# Side-chain swaps in a minibinder against a Pedobacter glycosyl transferase

A tryptophan on a strand marks the site examined here on a family 25 glycosyl transferase from Pedobacter. Both helices of a 65-residue minibinder rest against it. All structures here are computed, and any effect on binding is a prediction rather than a measurement.

Target sequence: MIFNVATTASSLSLQRQADLTPLLSAHGIDYHFYSGAITALRYDGLYNTAKQIIRAHINDNYVIFAEDDLVLTREFSQAYLKTCIDQASILKLDVLATGAWLSYEEVPVAENLLKIGGFRGTQLTVIFKSAYQALLDAPVYNHFEDTISKYQPKLQIGLTFPFLSKQREDIPSMIVEKNHNYLFHENEDKISVRLGLKNQVQIKKRHLSF

Starting binder: MLTEEERARAARRALFMAIQDLDDRLFALEERGEDGDEGGREEARRLKELILEWARELLDQAAAQ

This is the structural model for those sequences.
Amino acid sequence: MIFNVATTASSLSLQRQADLTPLLSAHGIDYHFYSGAITALRYDGLYNTAKQIIRAHINDNYVIFAEDDLVLTREFSQAYLKTCIDQASILKLDVLATGAWLSYEEVPVAENLLKIGGFRGTQLTVIFKSAYQALLDAPVYNHFEDTISKYQPKLQIGLTFPFLSKQREDIPSMIVEKNHNYLFHENEDKISVRLGLKNQVQIKKRHLSF
Amino acid sequence: MLTEEERARAARRALFMAIQDLDDRLFALEERGEDGDEGGREEARRLKELILEWARELLDQAAAQ
Repeated sequence: MIFNVATTASSLSLQRQADLTPLLSAHGIDYHFYSGAITALRYDGLYNTAKQIIRAHINDNYVIFAEDDLVLTREFSQAYLKTCIDQASILKLDVLATGAWLSYEEVPVAENLLKIGGFRGTQLTVIFKSAYQALLDAPVYNHFEDTISKYQPKLQIGLTFPFLSKQREDIPSMIVEKNHNYLFHENEDKISVRLGLKNQVQIKKRHLSF
Repeated sequence: MLTEEERARAARRALFMAIQDLDDRLFALEERGEDGDEGGREEARRLKELILEWARELLDQAAAQ
């Protein structure tokens, strides 16, 4: 399987690419970096790159979109992700998230797969062919995440559970970056409670310090 | 009138949308603050705190179901 990674020419993105390369190689994951131009609105640049990735794979049944801040969780394997993709395809999902620091209306639809209303966190996202035209037609100023979760409400969105990815903590720099790492754990725990994992919820809450 | 469950679901969706809008604003302000605009940096810090507060509220509401 091939990860299509949206990047920029910025020094932060170049550092993230250098850190990500050995991680993907150690997992035996093929990848292709797509460098977008730095724009005044970085969301526009990300969405332009996402469209470039979709166009490059227009004849594929799905494309795996990633960002340069990707971190794979301990639950990740290529075989497990492939299973989730196959389940999502059978269920006619348009988009499959693999980890989300924010989501809502999570409903179990298969053994390791939730259907959701929307999410934040596009560090590793499977886009099915059924979504290509909607995402290509939308204007970049709507932003990529917002197009998926807000402006295209007909898109059917899945989320893997447990999570297979999260966003990395940033390296100290002149740019202030958001740190969503612990929110991925909190959201995963919230979902676990709703799935009725009895005493495991209390044990996990004691492990989460915040 | 909607059921209690339907009202709770609508409230969670509204909160999700509000957090999404705050996150978009934070991103735009962080770009401005990079050039030494102290007002933009302070507003970005406040937005980050608010996002975390509201995200935890959303998590707490979902867990109470």

The tryptophan, target W101, meets binder I19, D23 and I51. The binder's first helix also lays F16 against target L102 and Y104 and pairs acidic side chains with target R42, R120 and K150. Its second helix runs along the target helix bearing Y182, E186 and K190.

## 1. Mutant I51S

I51S comes out about level with the starting design in the prediction. Isoleucine on the second helix rests against target W101, whereas the small, polar serine finds no lasting partner. The binder shifts, and new contacts, including a salt bridge from binder R12 to target E105, may offset the loss. The swap is not kept.

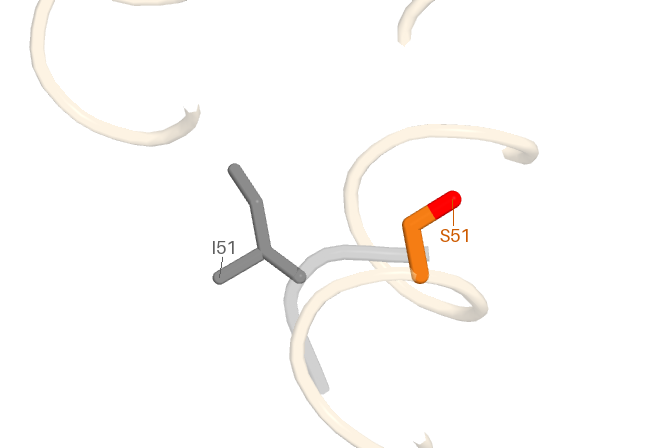
I51S, with the old binder laid onto the new pose, the old side chain gray and the new one orange; target residues, blue in close-ups, are too distant to appear. Only one of the repeated predictions is pictured each time, with dashes for its possible hydrogen bonds; some don't hold up in repeat predictions, and the text doesn't count them.

## 2. Mutant L59W

L59W is strongly disfavored by the calculation. Leucine, late in the second helix, lies against target E186, N187 and K190. The mutant cannot be placed reliably, so the larger ring may be hard to accommodate in this version of the binder.

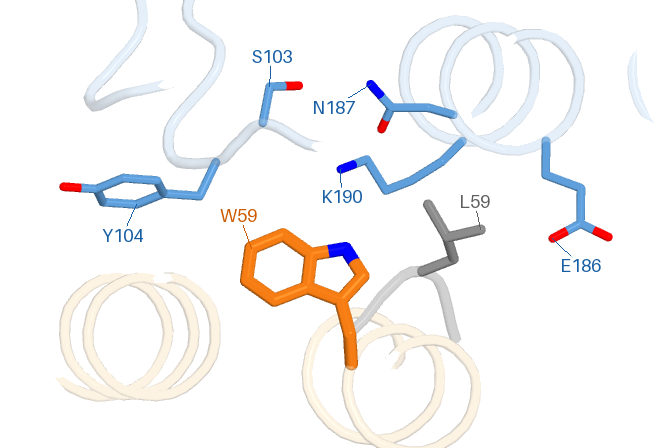
L59W laid onto the earlier pose, with target S103, Y104, E186, N187 and K190.

## 3. Mutant R56Y

R56Y is expected to be a much weaker binder than the start. The second-helix arginine hydrogen-bonds to target Y182 and forms a salt bridge with target E186. Tyrosine cannot supply that charge, which may be why no dependable pose emerges.

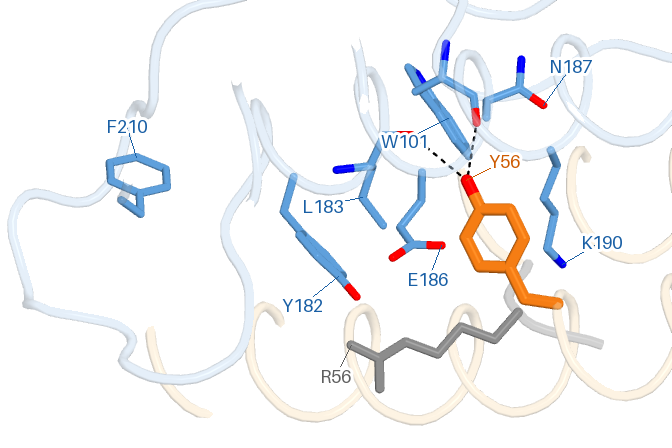
R56Y near target W101, Y182, L183 and E186.

## 4. Mutant Q20F

Q20F is predicted to destabilize the complex severely. Glutamine on the first helix leans on target R120 and hydrogen-bonds to target D146. With phenylalanine the binder's placement becomes uncertain, perhaps because a rigid ring fits poorly between these charged residues.

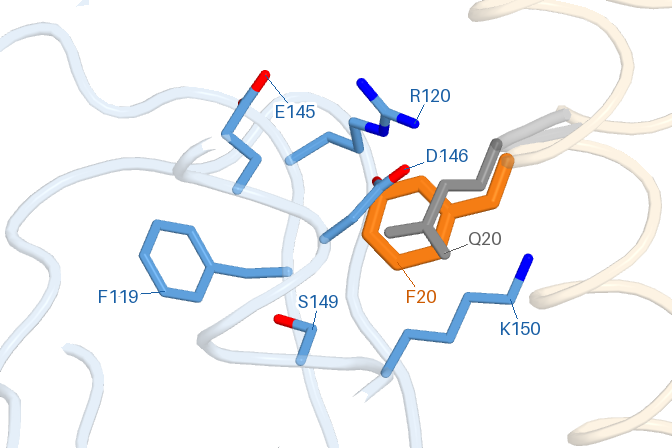
Q20F beside target R120, D146, S149 and K150.

## 5. Mutant E31D

E31D comes out ahead in the prediction and becomes the best design so far. Glutamate, late in the first helix, forms a salt bridge with target R42. Aspartate instead hydrogen-bonds to that residue's backbone and touches target L41 as well. Being a carbon shorter probably lets it sit closer to the target while retaining its charge.

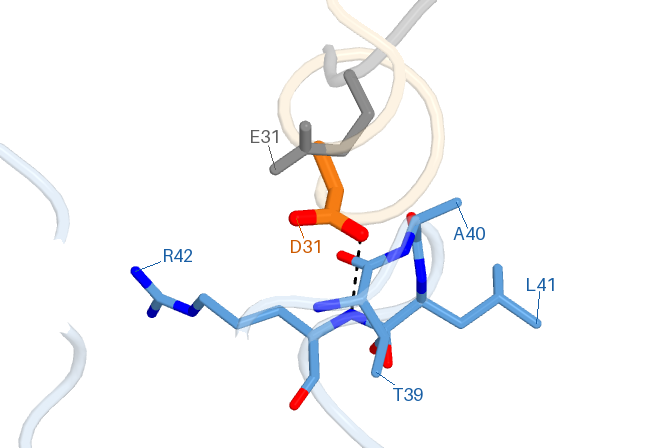
E31D with target T39, A40, L41 and R42.

## 6. Mutant I19V with D24K

Together, I19V and D24K are expected to hurt badly. On the first helix, I19 covers target W101 and L102, while D24 touches target Y43 and pairs with target R120. The mutant has no reliable pose. Valine offers less surface, and lysine may repel R120 even as it removes a like-charge approach to target D146, but neither swap can be singled out.

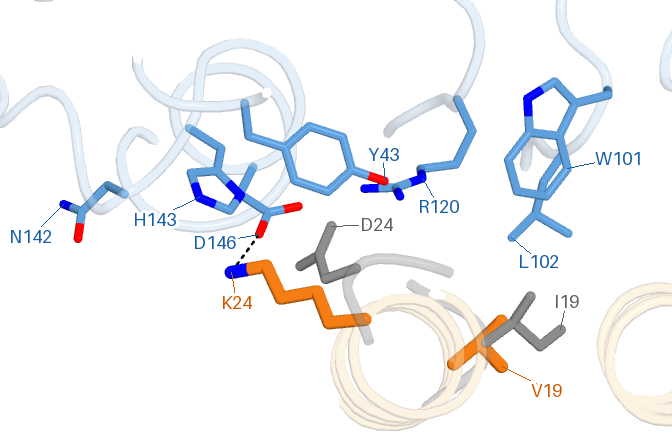
I19V and D24K among target Y43, W101, L102, R120 and D146.

## 7. Mutant F27Y

F27Y falls far behind the best design so far in the prediction. Phenylalanine on the first helix sits against target R42 and Y43; tyrosine hydrogen-bonds to R42 but leaves Y43. The binder moves, taking its I19 and I51 off target W101. The added hydroxyl seems to gain a polar contact at the cost of wider packing.

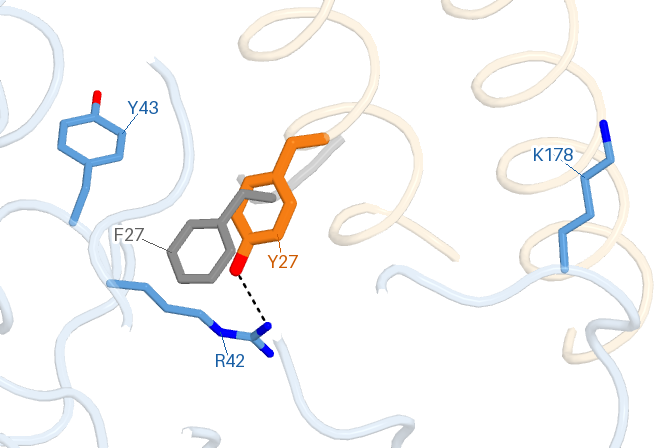
F27Y with target R42, Y43 and K178.

## 8. Mutant D31N

The calculation heavily disfavors D31N. Aspartate contacts target L41 and R42, whereas the asparagine mutant finds no convincing placement. Because the side chains are nearly the same size, the result suggests that negative charge matters beside the arginine.

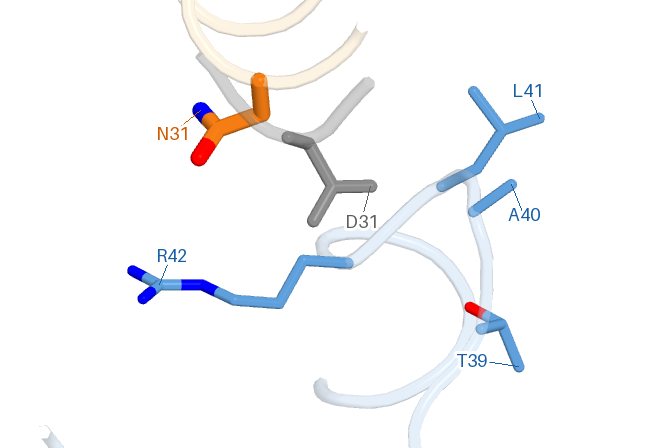
D31N laid onto the earlier pose, near target A40, L41 and R42.

## 9. Mutant A55Q

A55Q is predicted to destabilize the complex greatly. Alanine on the second helix only grazes target L102 and L183, and with glutamine the pose is unresolved. There may be too little room for a longer, polar side chain between these leucines.

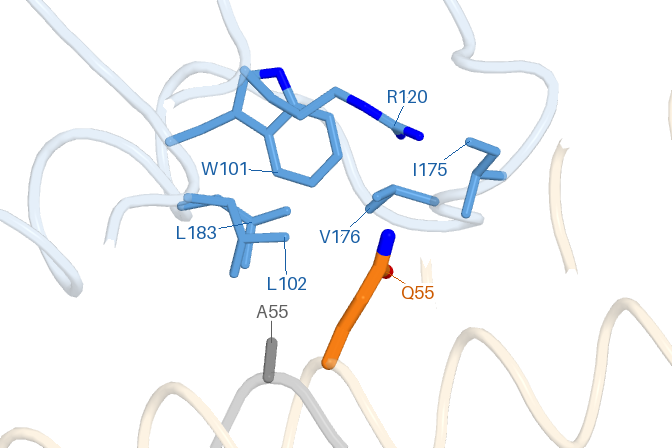
A55Q among target W101, L102, V176 and L183.

## 10. Mutant F16L

With F16L, a far weaker binder is expected. The first-helix phenylalanine spreads across target L102, Y104, G118, F119, R120 and S149. Leucine is also hydrophobic but yields no trustworthy pose, so this patch probably needs the breadth of a flat ring.

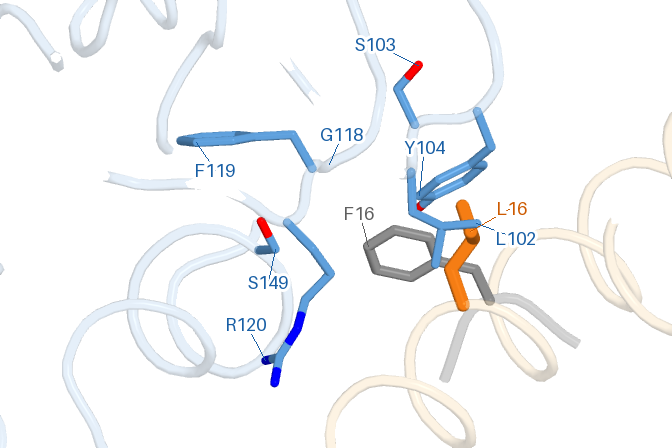
F16L laid onto the earlier pose, with target L102, Y104, F119, R120 and S149.

## 11. Mutant L26I with D31N

The pair L26I and D31N comes out far behind in the prediction. Binder position 26, on the first helix, makes no lasting target contact with either side chain. Binder N31 hydrogen-bonds to target R42 but lacks aspartate's packing on L41 and R42, and a shift pulls binder I19 and I51 off target W101. Given mutant 8, D31N could account for the result alone.

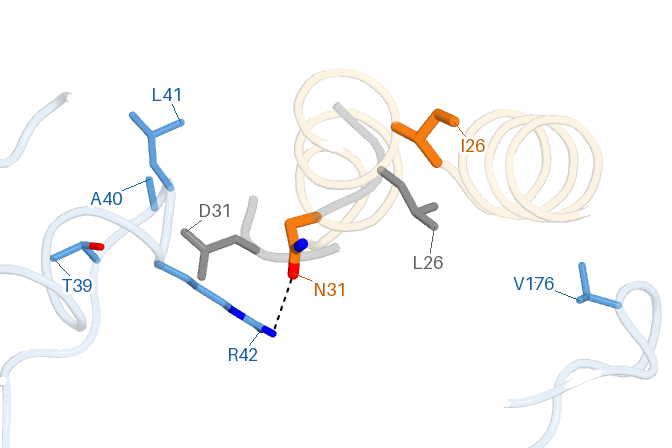
L26I and D31N with target L41, R42 and V176.

## 12. Mutant R45Y

R45Y is expected to hurt. The second-helix arginine only brushes target V176, and tyrosine has no steady partner. The pose changes, with binder L52 meeting target W101 in place of binder I19 and I51. The contacts at position 45 do not explain this movement.

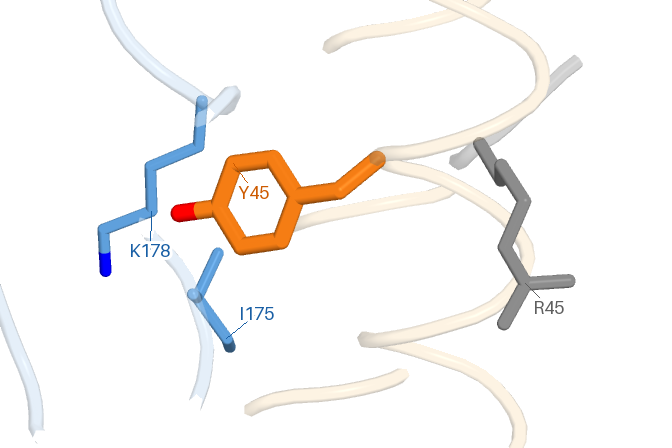
R45Y, with the old binder laid onto the new pose, near target I175 and K178.

## 13. Mutant Q20M with F27I

Q20M and F27I together are predicted to stabilize the complex, and both join E31D in the best design so far. Methionine gives up glutamine's hydrogen bond to target D146 but lies along target R120, D146, S149 and K150. Its flexible chain may fit where the ring in mutant 4 apparently does not. Isoleucine retains phenylalanine's contact with target Y43, though here not with R42. Which swap supplies the gain is unresolved.

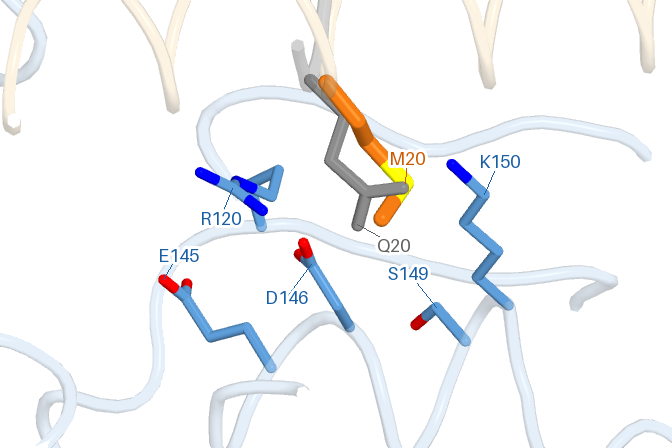
Q20M with target R120, D146, S149 and K150.

## 14. Mutant D31P

D31P is disfavored by the calculation. Aspartate by now has a salt bridge to target R42 as well as its backbone hydrogen bond and packing, and proline keeps none of these. Proline may also distort the helix. As the binder shifts, its I19 leaves target W101 and its I27 leaves target Y43.

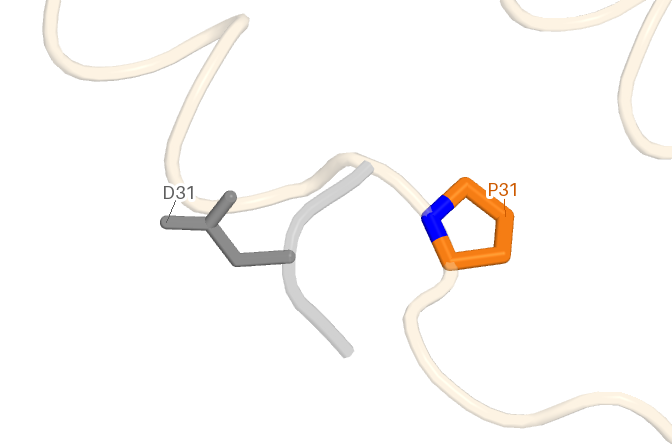
D31P, with the old binder laid onto the new pose and no target residue near enough to draw.

## 15. Mutant L59W

L59W, now made alongside Q20M, F27I and E31D, is expected to help and is carried forward. Tryptophan preserves leucine's contacts with target E186, N187 and K190 and adds a hydrogen bond to N187, while binder A62 reaches target R194. The contrast with mutant 2 suggests that the first-helix swaps seat the binder in a way that admits the ring.

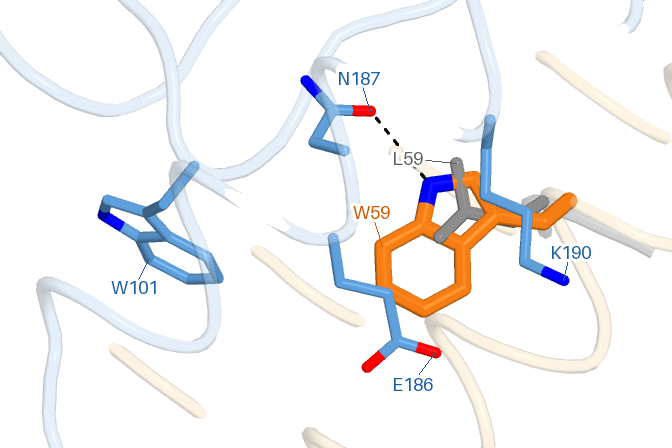
L59W with target W101, E186, N187 and K190.

## 16. Mutant M17F with I27T

Combining M17F and I27T is predicted to destabilize the complex sharply. On the first helix, F17 rests on target K150 as methionine does. Binder I27 touches target R42 and Y43 in the best design so far, whereas threonine hydrogen-bonds to Y43 and loses R42. The pose shifts, separating binder I51 from target W101. This mutant alone cannot apportion the loss.

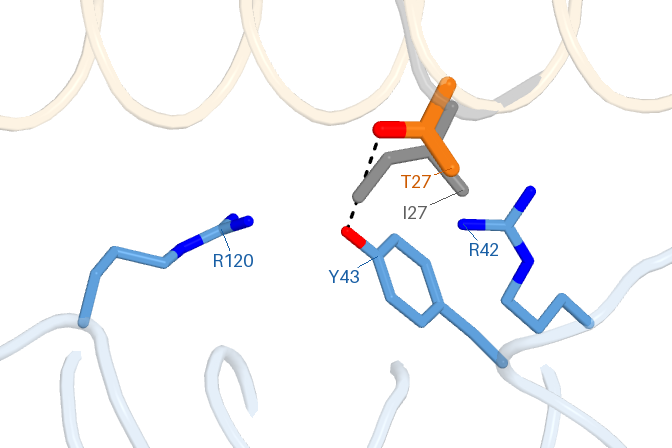
I27T with target R42, Y43 and R120.

## 17. Mutant I27T

I27T by itself comes out far behind in the prediction, so M17F is not needed for a large loss. Threonine stays against target Y43 but leaves target R42. The binder moves, parting its R12, I51 and W59 from target E105, W101 and E186, respectively. As with tyrosine, a hydroxyl-bearing side chain appears ill suited to this position.

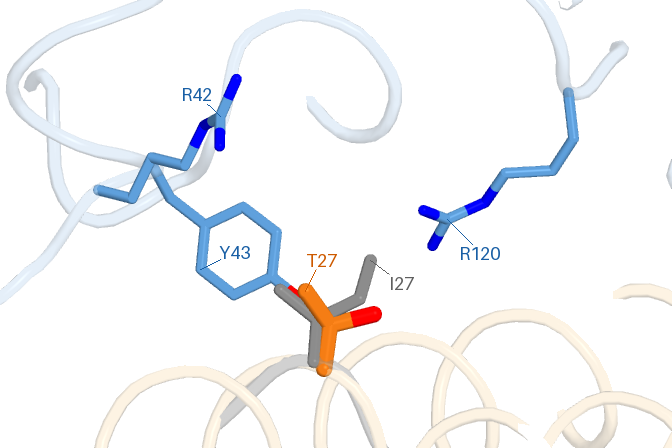
The single swap I27T beside target R42, Y43 and R120.

## What the target wants from a binder

The best design overall is mutant 15, which carries Q20M, F27I, E31D and L59W. It comes out far ahead of the start in the prediction, with a confidently modelled interface.

Final binder: MLTEEERARAARRALFMAIMDLDDRLIALEDRGEDGDEGGREEARRLKELILEWARELWDQAAAQ

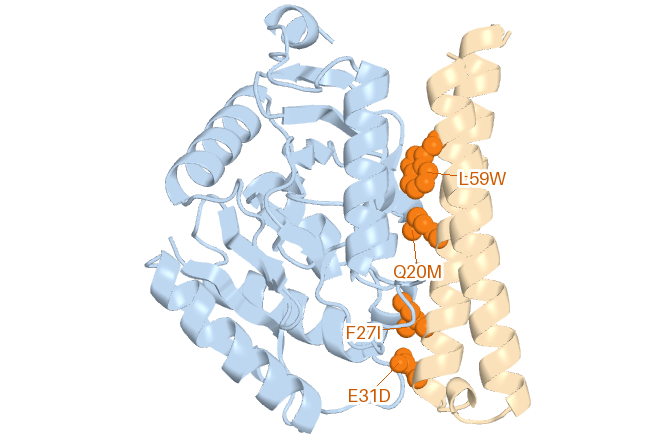
The final complex, with the target pale blue, the binder pale orange and the side chains that differ from the start as orange spheres.

On the binder's first helix, the predictions favor an aromatic ring at 16 over target L102, Y104 and F119, and a short acidic side chain at 31 beside target R42. Flexible methionine at 20 and nonpolar isoleucine at 27 are favored as a pair. Around them, binder I19 covers target W101, and binder D23 and D24 pair with target R120, although these roles are not tested singly.

On the second helix, the predictions favor keeping a small residue at 55 and arginines at 45 and 56, while 51 tolerates serine in the starting design. Tryptophan at 59, facing target N187, is favored only with the first-helix swaps in place.

The calculation disfavors phenylalanine at binder position 20, tyrosine or threonine at 27, asparagine or proline at 31, and I19V combined with D24K. Several disfavored mutants form new hydrogen bonds while losing the original packing on target W101, so the predictions favor polar contacts that leave that packing intact.